The target is the chemotaxis protein CheW from an unclassified Leptospira.

Target sequence: MSSDKEDNQYLIFLLEQEAFGLPILKIKEIIEHTEITRVPMMPKFIPGVINLRGNVVPVVDLNSRFYNIPTKINRKTCIIILESELEDSKIDVGVLVDIVNEVVEINEVEAAPTFGSTLKLEFVEGIGKIDDKFVVILNIDTVLDIRELTEWTEQEKALSTE

Starting binder sequence: RRISFEELVEVLREFGYELPENPKSEQADRILQALGPSKIRRIARRLGMSPEEFIREFKRALFIETIREIREKNERQ

All structures here are computed models, and the effects on binding are estimated from them without experimental testing.

## Variant 1

Q33->R + K39->E + I70->L is predicted to destabilize the complex greatly. Of these binder residues, only I70 in helix 4 has a steady partner beforehand, target V100. The variant cannot be placed reliably on the target, so neither the reshaped side chain nor the altered charges in helices 2 and 3 can be singled out. The starting sequence remains the working design.

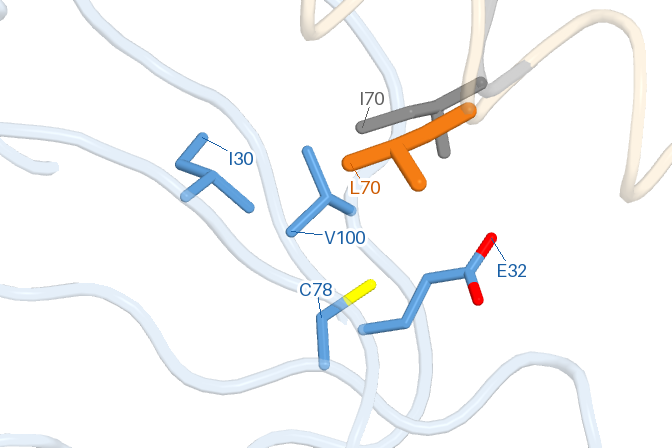
Binder I70->L beside target I30, E32, C78 and V100, with the old side chain gray, the new one orange and target residues blue. Only one of the repeated predictions is pictured each time, with dashes for its possible hydrogen bonds; the text follows the consensus of the predictions, so the two can differ.

## Variant 2

S25->E + R56->K + R76->Q is predicted to destabilize the complex. Binder S25 in helix 2 grazes target E29 and I30, and glutamate brings a negative charge close to the former. Repulsion is the likeliest explanation, since binder position 56 still only brushes target E6 and position 76 has no lasting partner. The mutations are discarded.

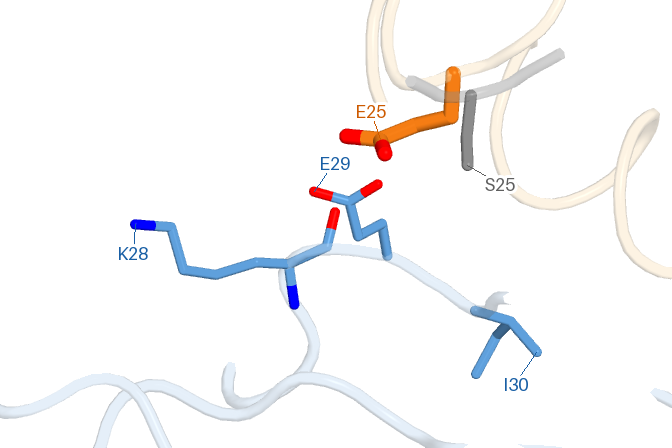
Binder S25->E near target K28, E29 and I30.

## Variant 3

With K24->S + E26->S, the prediction is a more stable complex. Binder E26 in helix 2 lies near the like-charged target E29, whereas serine forms a hydrogen bond with that residue. Exchanging repulsion for a hydrogen bond plausibly explains the gain, although the loop mutation at binder position 24, which makes no steady contact, is not tested separately. This variant becomes the working design.

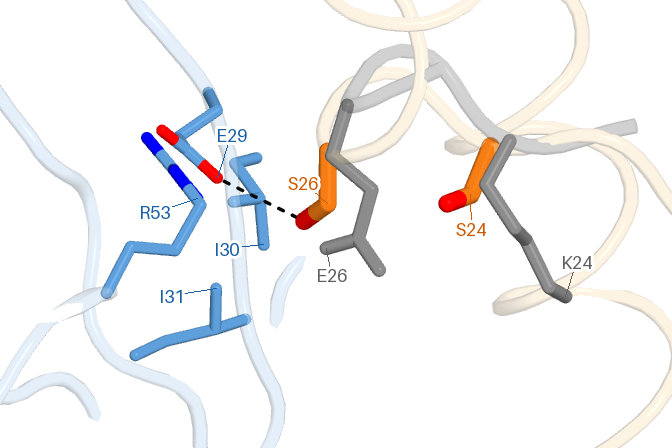
Binder E26->S + K24->S with target E29, I30, I31 and R53.

## Variant 4

S25->V + R56->N + K73->M is predicted to destabilize the complex severely and is dropped. In the working design, binder S25 rests against target E29 and hydrogen-bonds to the backbone of target I30, while binder K73 forms a salt bridge with target E32. Binder R56 has no consistent partner. Valine lacks the hydroxyl and methionine the charge, so either loss could matter, but the model yields no dependable arrangement to inspect.

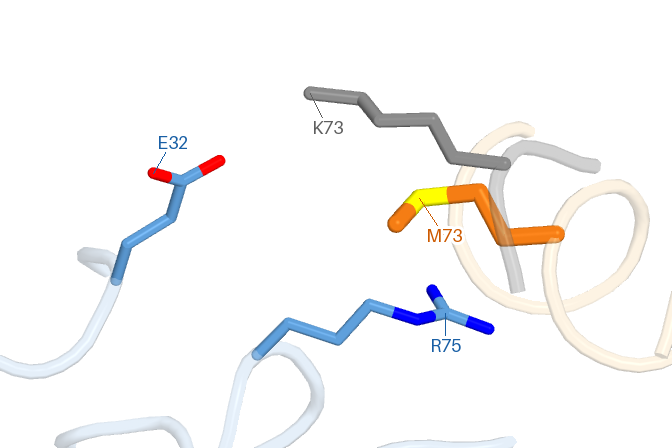
Binder K73->M, superimposed on the earlier pose, near target E32 and R75.

## Variant 5

For R2->Y + R60->A + I67->K, a large destabilization is predicted, and the working design stands. Binder R2 and R60 form salt bridges with target E105 and D7, respectively, and binder I67 nestles among target L11, I30, E102 and V103. The variant's placement is uncertain. Removing two ion pairs while introducing a charge into a mostly nonpolar site offers several possible causes.

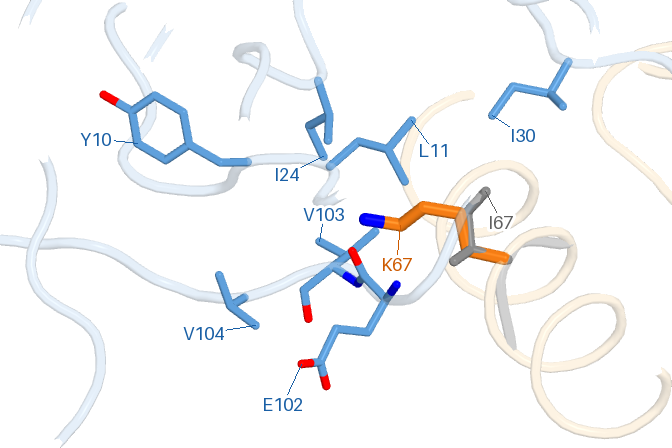
Binder I67->K, superimposed on the earlier pose, among target L11, I30, E102 and V103.

## Variant 6

R30->E + Q33->R + N74->D is predicted to stabilize the complex. Binder position 74, late in helix 4, still lies against target K76 but now carries a complementary charge. In helix 2, binder E30 gains a marginal contact with target R53, while binder R33 has no steady partner.

The binder also shifts: its Q27 meets target E29 and R53, and its A28 forms a backbone hydrogen bond with target K28, while contacts with target N8 and Q9 lapse. Better charge matching and the new position may both contribute. All three mutations enter the working design.

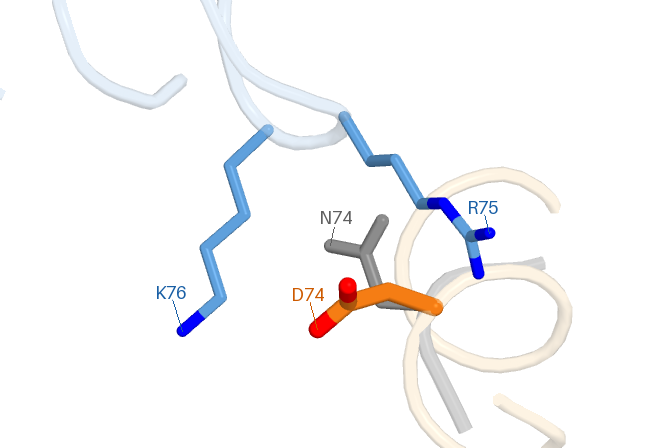
Binder N74->D beside target R75 and K76, with the earlier binder superimposed on the new pose.

## Variant 7

L62->I + I70->L + D74->N is predicted to destabilize the complex and is not retained. Binder I70 sits against target E32 and C78, which leucine only skims, and binder position 62 stays out of steady contact. Binder N74 keeps target K76 and adds target I99 and the R75 backbone, but lacks the negative charge. The binder moves and loses the contacts of its Q27 and A28. Looser packing and the missing charge may outweigh the additions.

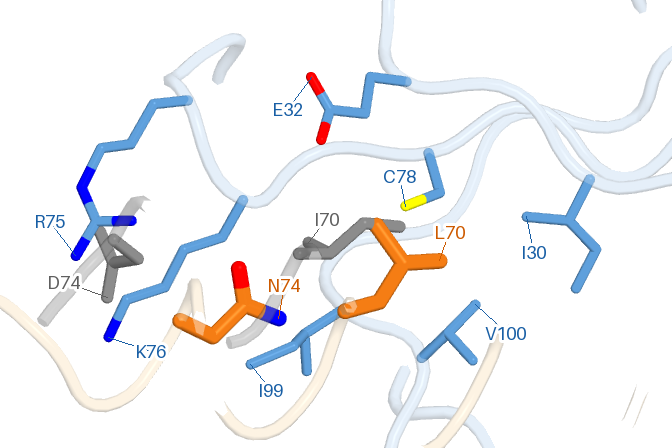
Binder D74->N + I70->L with target E32, R75, K76, C78 and I99.

## Variant 8

K39->E + I70->L + D74->N is predicted to destabilize the complex strongly. Binder L70 retains target E32 but loses C78, and the neutral binder N74 remains against target K76. A shift again separates binder Q27 and A28 from their partners. Binder position 39 has no steady contact in either form, so the contacts do not explain why this variant fares worse than the preceding one. The working design is unchanged.

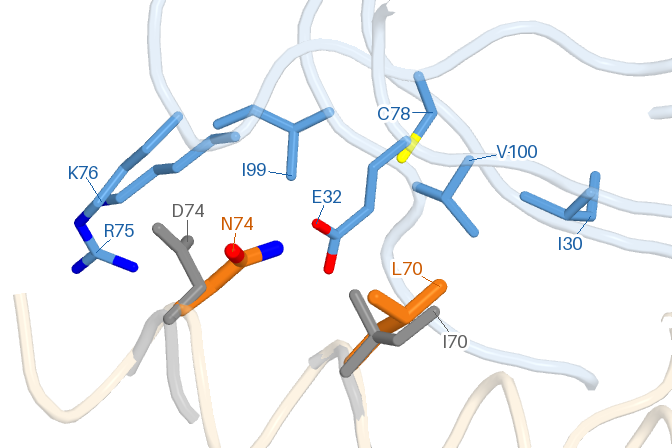
Binder D74->N + I70->L near target E32, K76 and C78, with the earlier binder superimposed on the new pose.

## Variant 9

I64->Y + R71->S + Q77->F gives a large predicted destabilization and is set aside. In the working design, binder I64 touches target V103, binder R71 hydrogen-bonds to target N101, and the binder's terminal Q77 leans on target R75. Tyrosine may be too bulky and serine too short to preserve these interactions, although without a reliable model of the bound variant this remains conjecture.

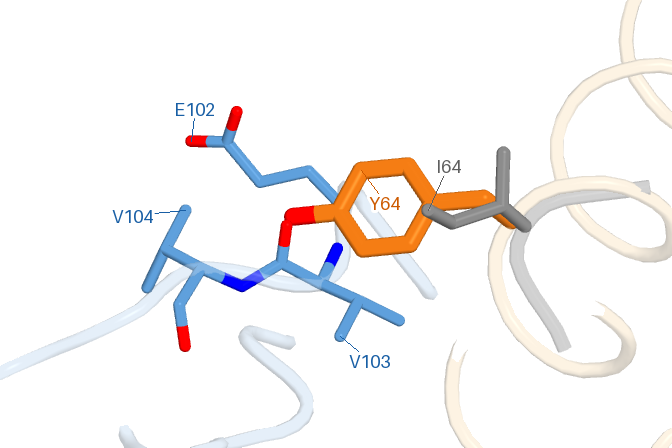
Binder I64->Y, superimposed on the earlier pose, beside target E102, V103 and V104.

## Variant 10

Together, D29->T + L62->I + R71->K are predicted to stabilize the complex. Binder position 29 moves its contact from target K28 to target E29, where neutral threonine should be better tolerated than an acid. Binder K71 keeps the hydrogen bond to the backbone of target N101 but loses the one to its side chain, and binder I62 has no steady partner.

Elsewhere, binder R56 gains target L25, binder R33 meets the like-charged target R53, and binder Q27 and A28 lose their contacts. These mixed changes identify no single cause. The working design takes on all three mutations.

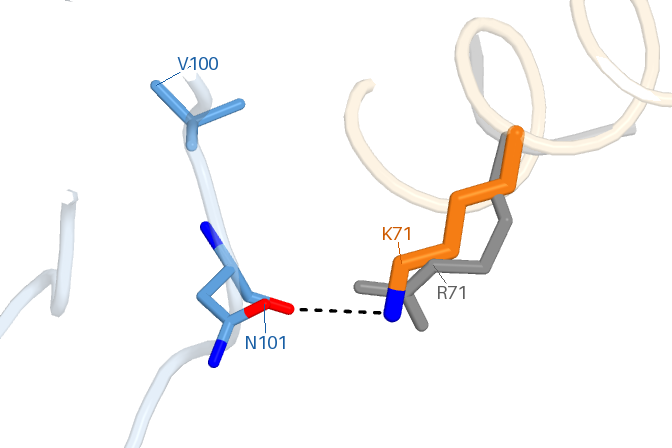
Binder R71->K next to target V100 and N101.

## Variant 11

I70->L + K71->R + D74->N is predicted to destabilize the complex sharply. Binder D74 now forms salt bridges with target R75 and K76, and asparagine forfeits them. Binder R71 gains a salt bridge with target E102, and binder L70 settles against target V100, but these apparently fail to compensate. None of the mutations is kept.

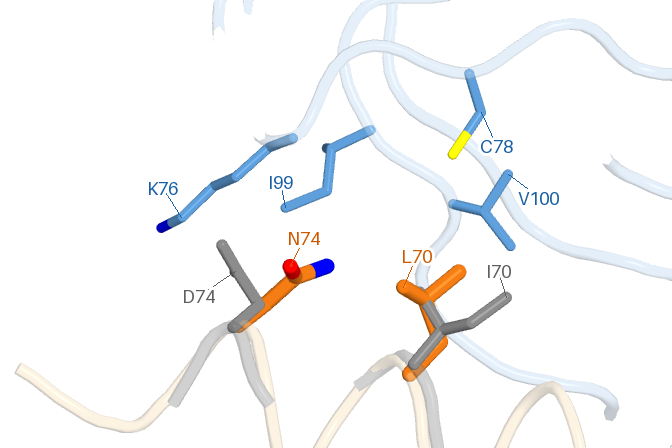
Binder D74->N + I70->L near target K76, C78, I99 and V100, with the earlier binder superimposed on the new pose.

## Variant 12

With F63->L + K73->F, the complex is predicted to be far less stable, and the variant is discarded. Binder F63 in helix 4 covers target I24, I27, E29 and I30; leucine keeps the isoleucines but trades target E29 for V103. Binder F73 loses the lysine's salt bridge to target E32 and finds no replacement. That ion pair is a plausible cause, though the aromatic ring at binder position 63 may also matter.

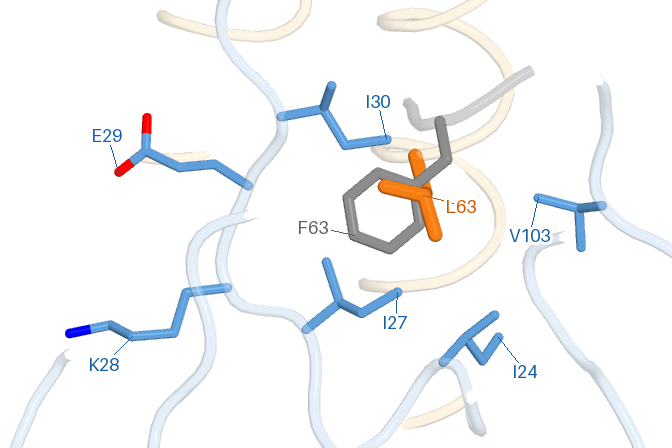
Binder F63->L among target I24, I27, E29, I30 and V103.

## Variant 13

T29->L + I70->L + D74->N is predicted to destabilize the complex greatly. Binder position 29 stays against target E29, and binder L70 makes firmer contact with target E32. The clearest loss is at binder position 74, where salt bridges to target R75 and K76 dwindle to glancing contacts, suggesting that charge holds this end of the helix in place. The working design stays as it is.

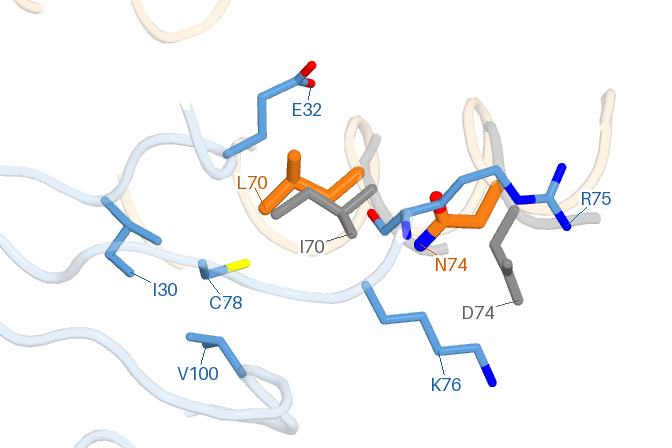
Binder D74->N + I70->L with target E32, R75, K76 and C78.

## Variant 14

K71->R + D74->N brings a large predicted destabilization and is not carried forward. Binder R71 exchanges the backbone hydrogen bond at target N101 for a salt bridge with target E102. Binder N74 touches target K76 and bonds to the backbone of target R75, but the ion pairs there disappear and the binder shifts. A large loss thus occurs even with binder I70 intact, which strengthens the case for aspartate without separating it from the effect of position 71.

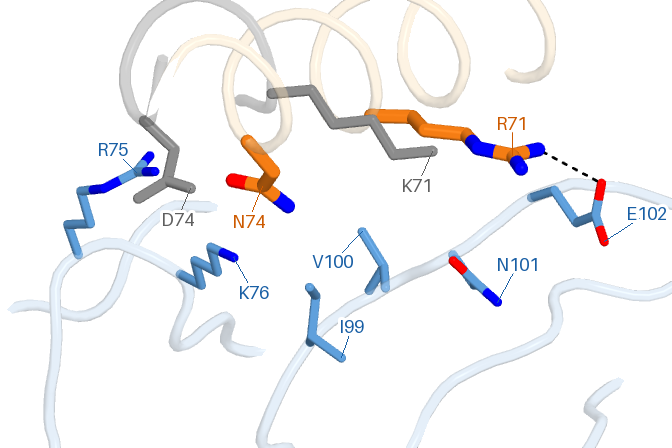
Binder D74->N + K71->R with target R75, K76, N101 and E102.

## Variant 15

F58->Y + I70->L + D74->N is predicted to destabilize the complex severely, leaving the working design in place. No trustworthy bound arrangement emerges. Removing the charge that pairs with target R75 and K76 probably contributes. Binder F58 has no steady target contact, so any effect of the added hydroxyl may be indirect.

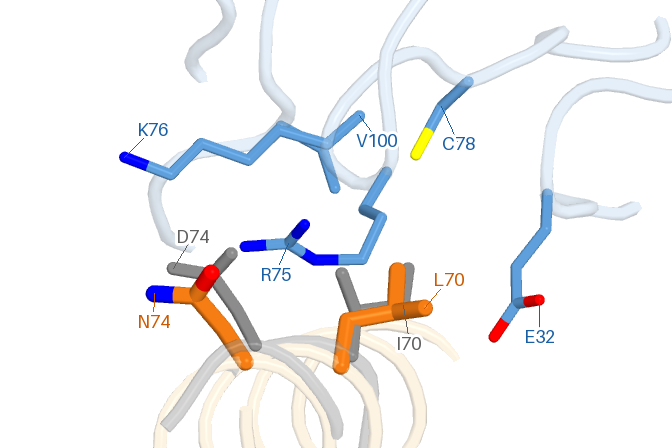
Binder D74->N + I70->L, superimposed on the earlier pose, near target E32, R75, K76 and V100.

## Variant 16

For R2->F + I67->L + I70->L, the prediction is a strongly destabilized complex. Binder F2 cannot keep arginine's salt bridge with target E105. Binder L67 retains target V100 and E102 but loses N101, while binder L70 leans onto target E32. Because binder D74 is preserved, the lost ion pair or the different branching of leucine is a likelier cause. These mutations are dropped.

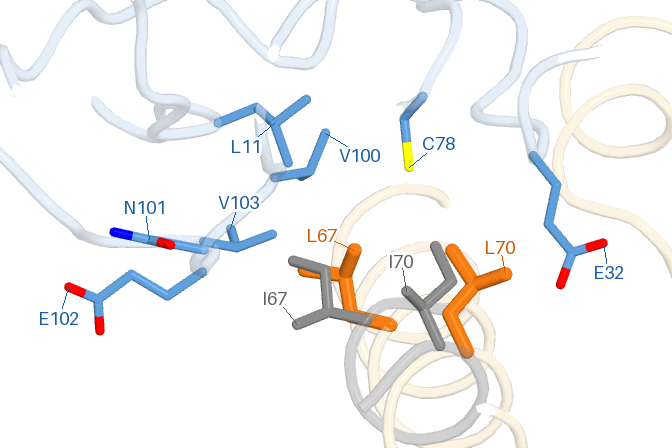
Binder I67->L + I70->L with target E32, V100, N101 and E102.

## The resulting design

The best design is variant 10, which carries K24->S + E26->S + D29->T + R30->E + Q33->R + L62->I + R71->K + N74->D. Its interface is modeled with confidence, and its complex is predicted to be far more stable than the starting one.

Final binder sequence: RRISFEELVEVLREFGYELPENPSSSQATEILRALGPSKIRRIARRLGMSPEEFIREFKRAIFIETIREIKEKDERQ

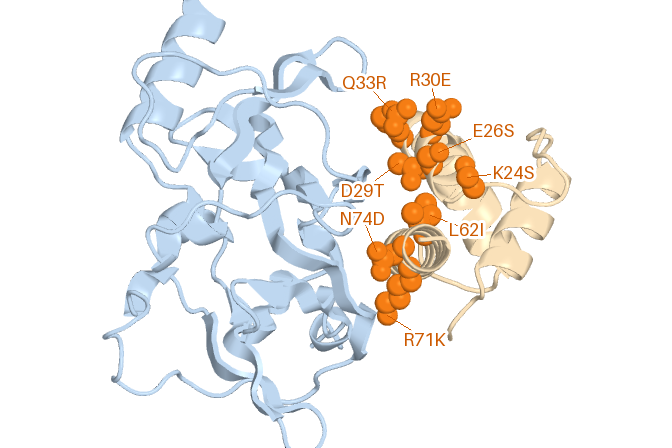
The final complex, with the target pale blue, the binder pale orange and side chains that differ from the start as orange spheres.

The predictions favor a binder whose helix 4 presents a nonpolar center flanked by complementary charges. Binder F63 covers target I24, I27 and I30, while binder I64 and I67 lie along the target strand from V100 to V103. Around them, the favored design has an acid at position 74 for target R75 and K76, lysine at 73 for target E32, and arginine at 2 for target E105. Binder K59 and K71 donate hydrogen bonds to the target backbone. In helix 2, small neutral polar side chains at positions 25, 26 and 29 appear to suit the surroundings of target E29.

The predictions disfavor acids close to target E29, neutralizing binder position 73 or 74, and placing a charge at binder position 67. Every variant with leucine at binder position 63, 67 or 70 also fares worse, so phenylalanine at 63 and isoleucine at 67 and 70 are the safer choices. Since mutations always arrive in combination, each of these preferences is an inference, with the aspartate facing target R75 and K76 among the most consistently supported.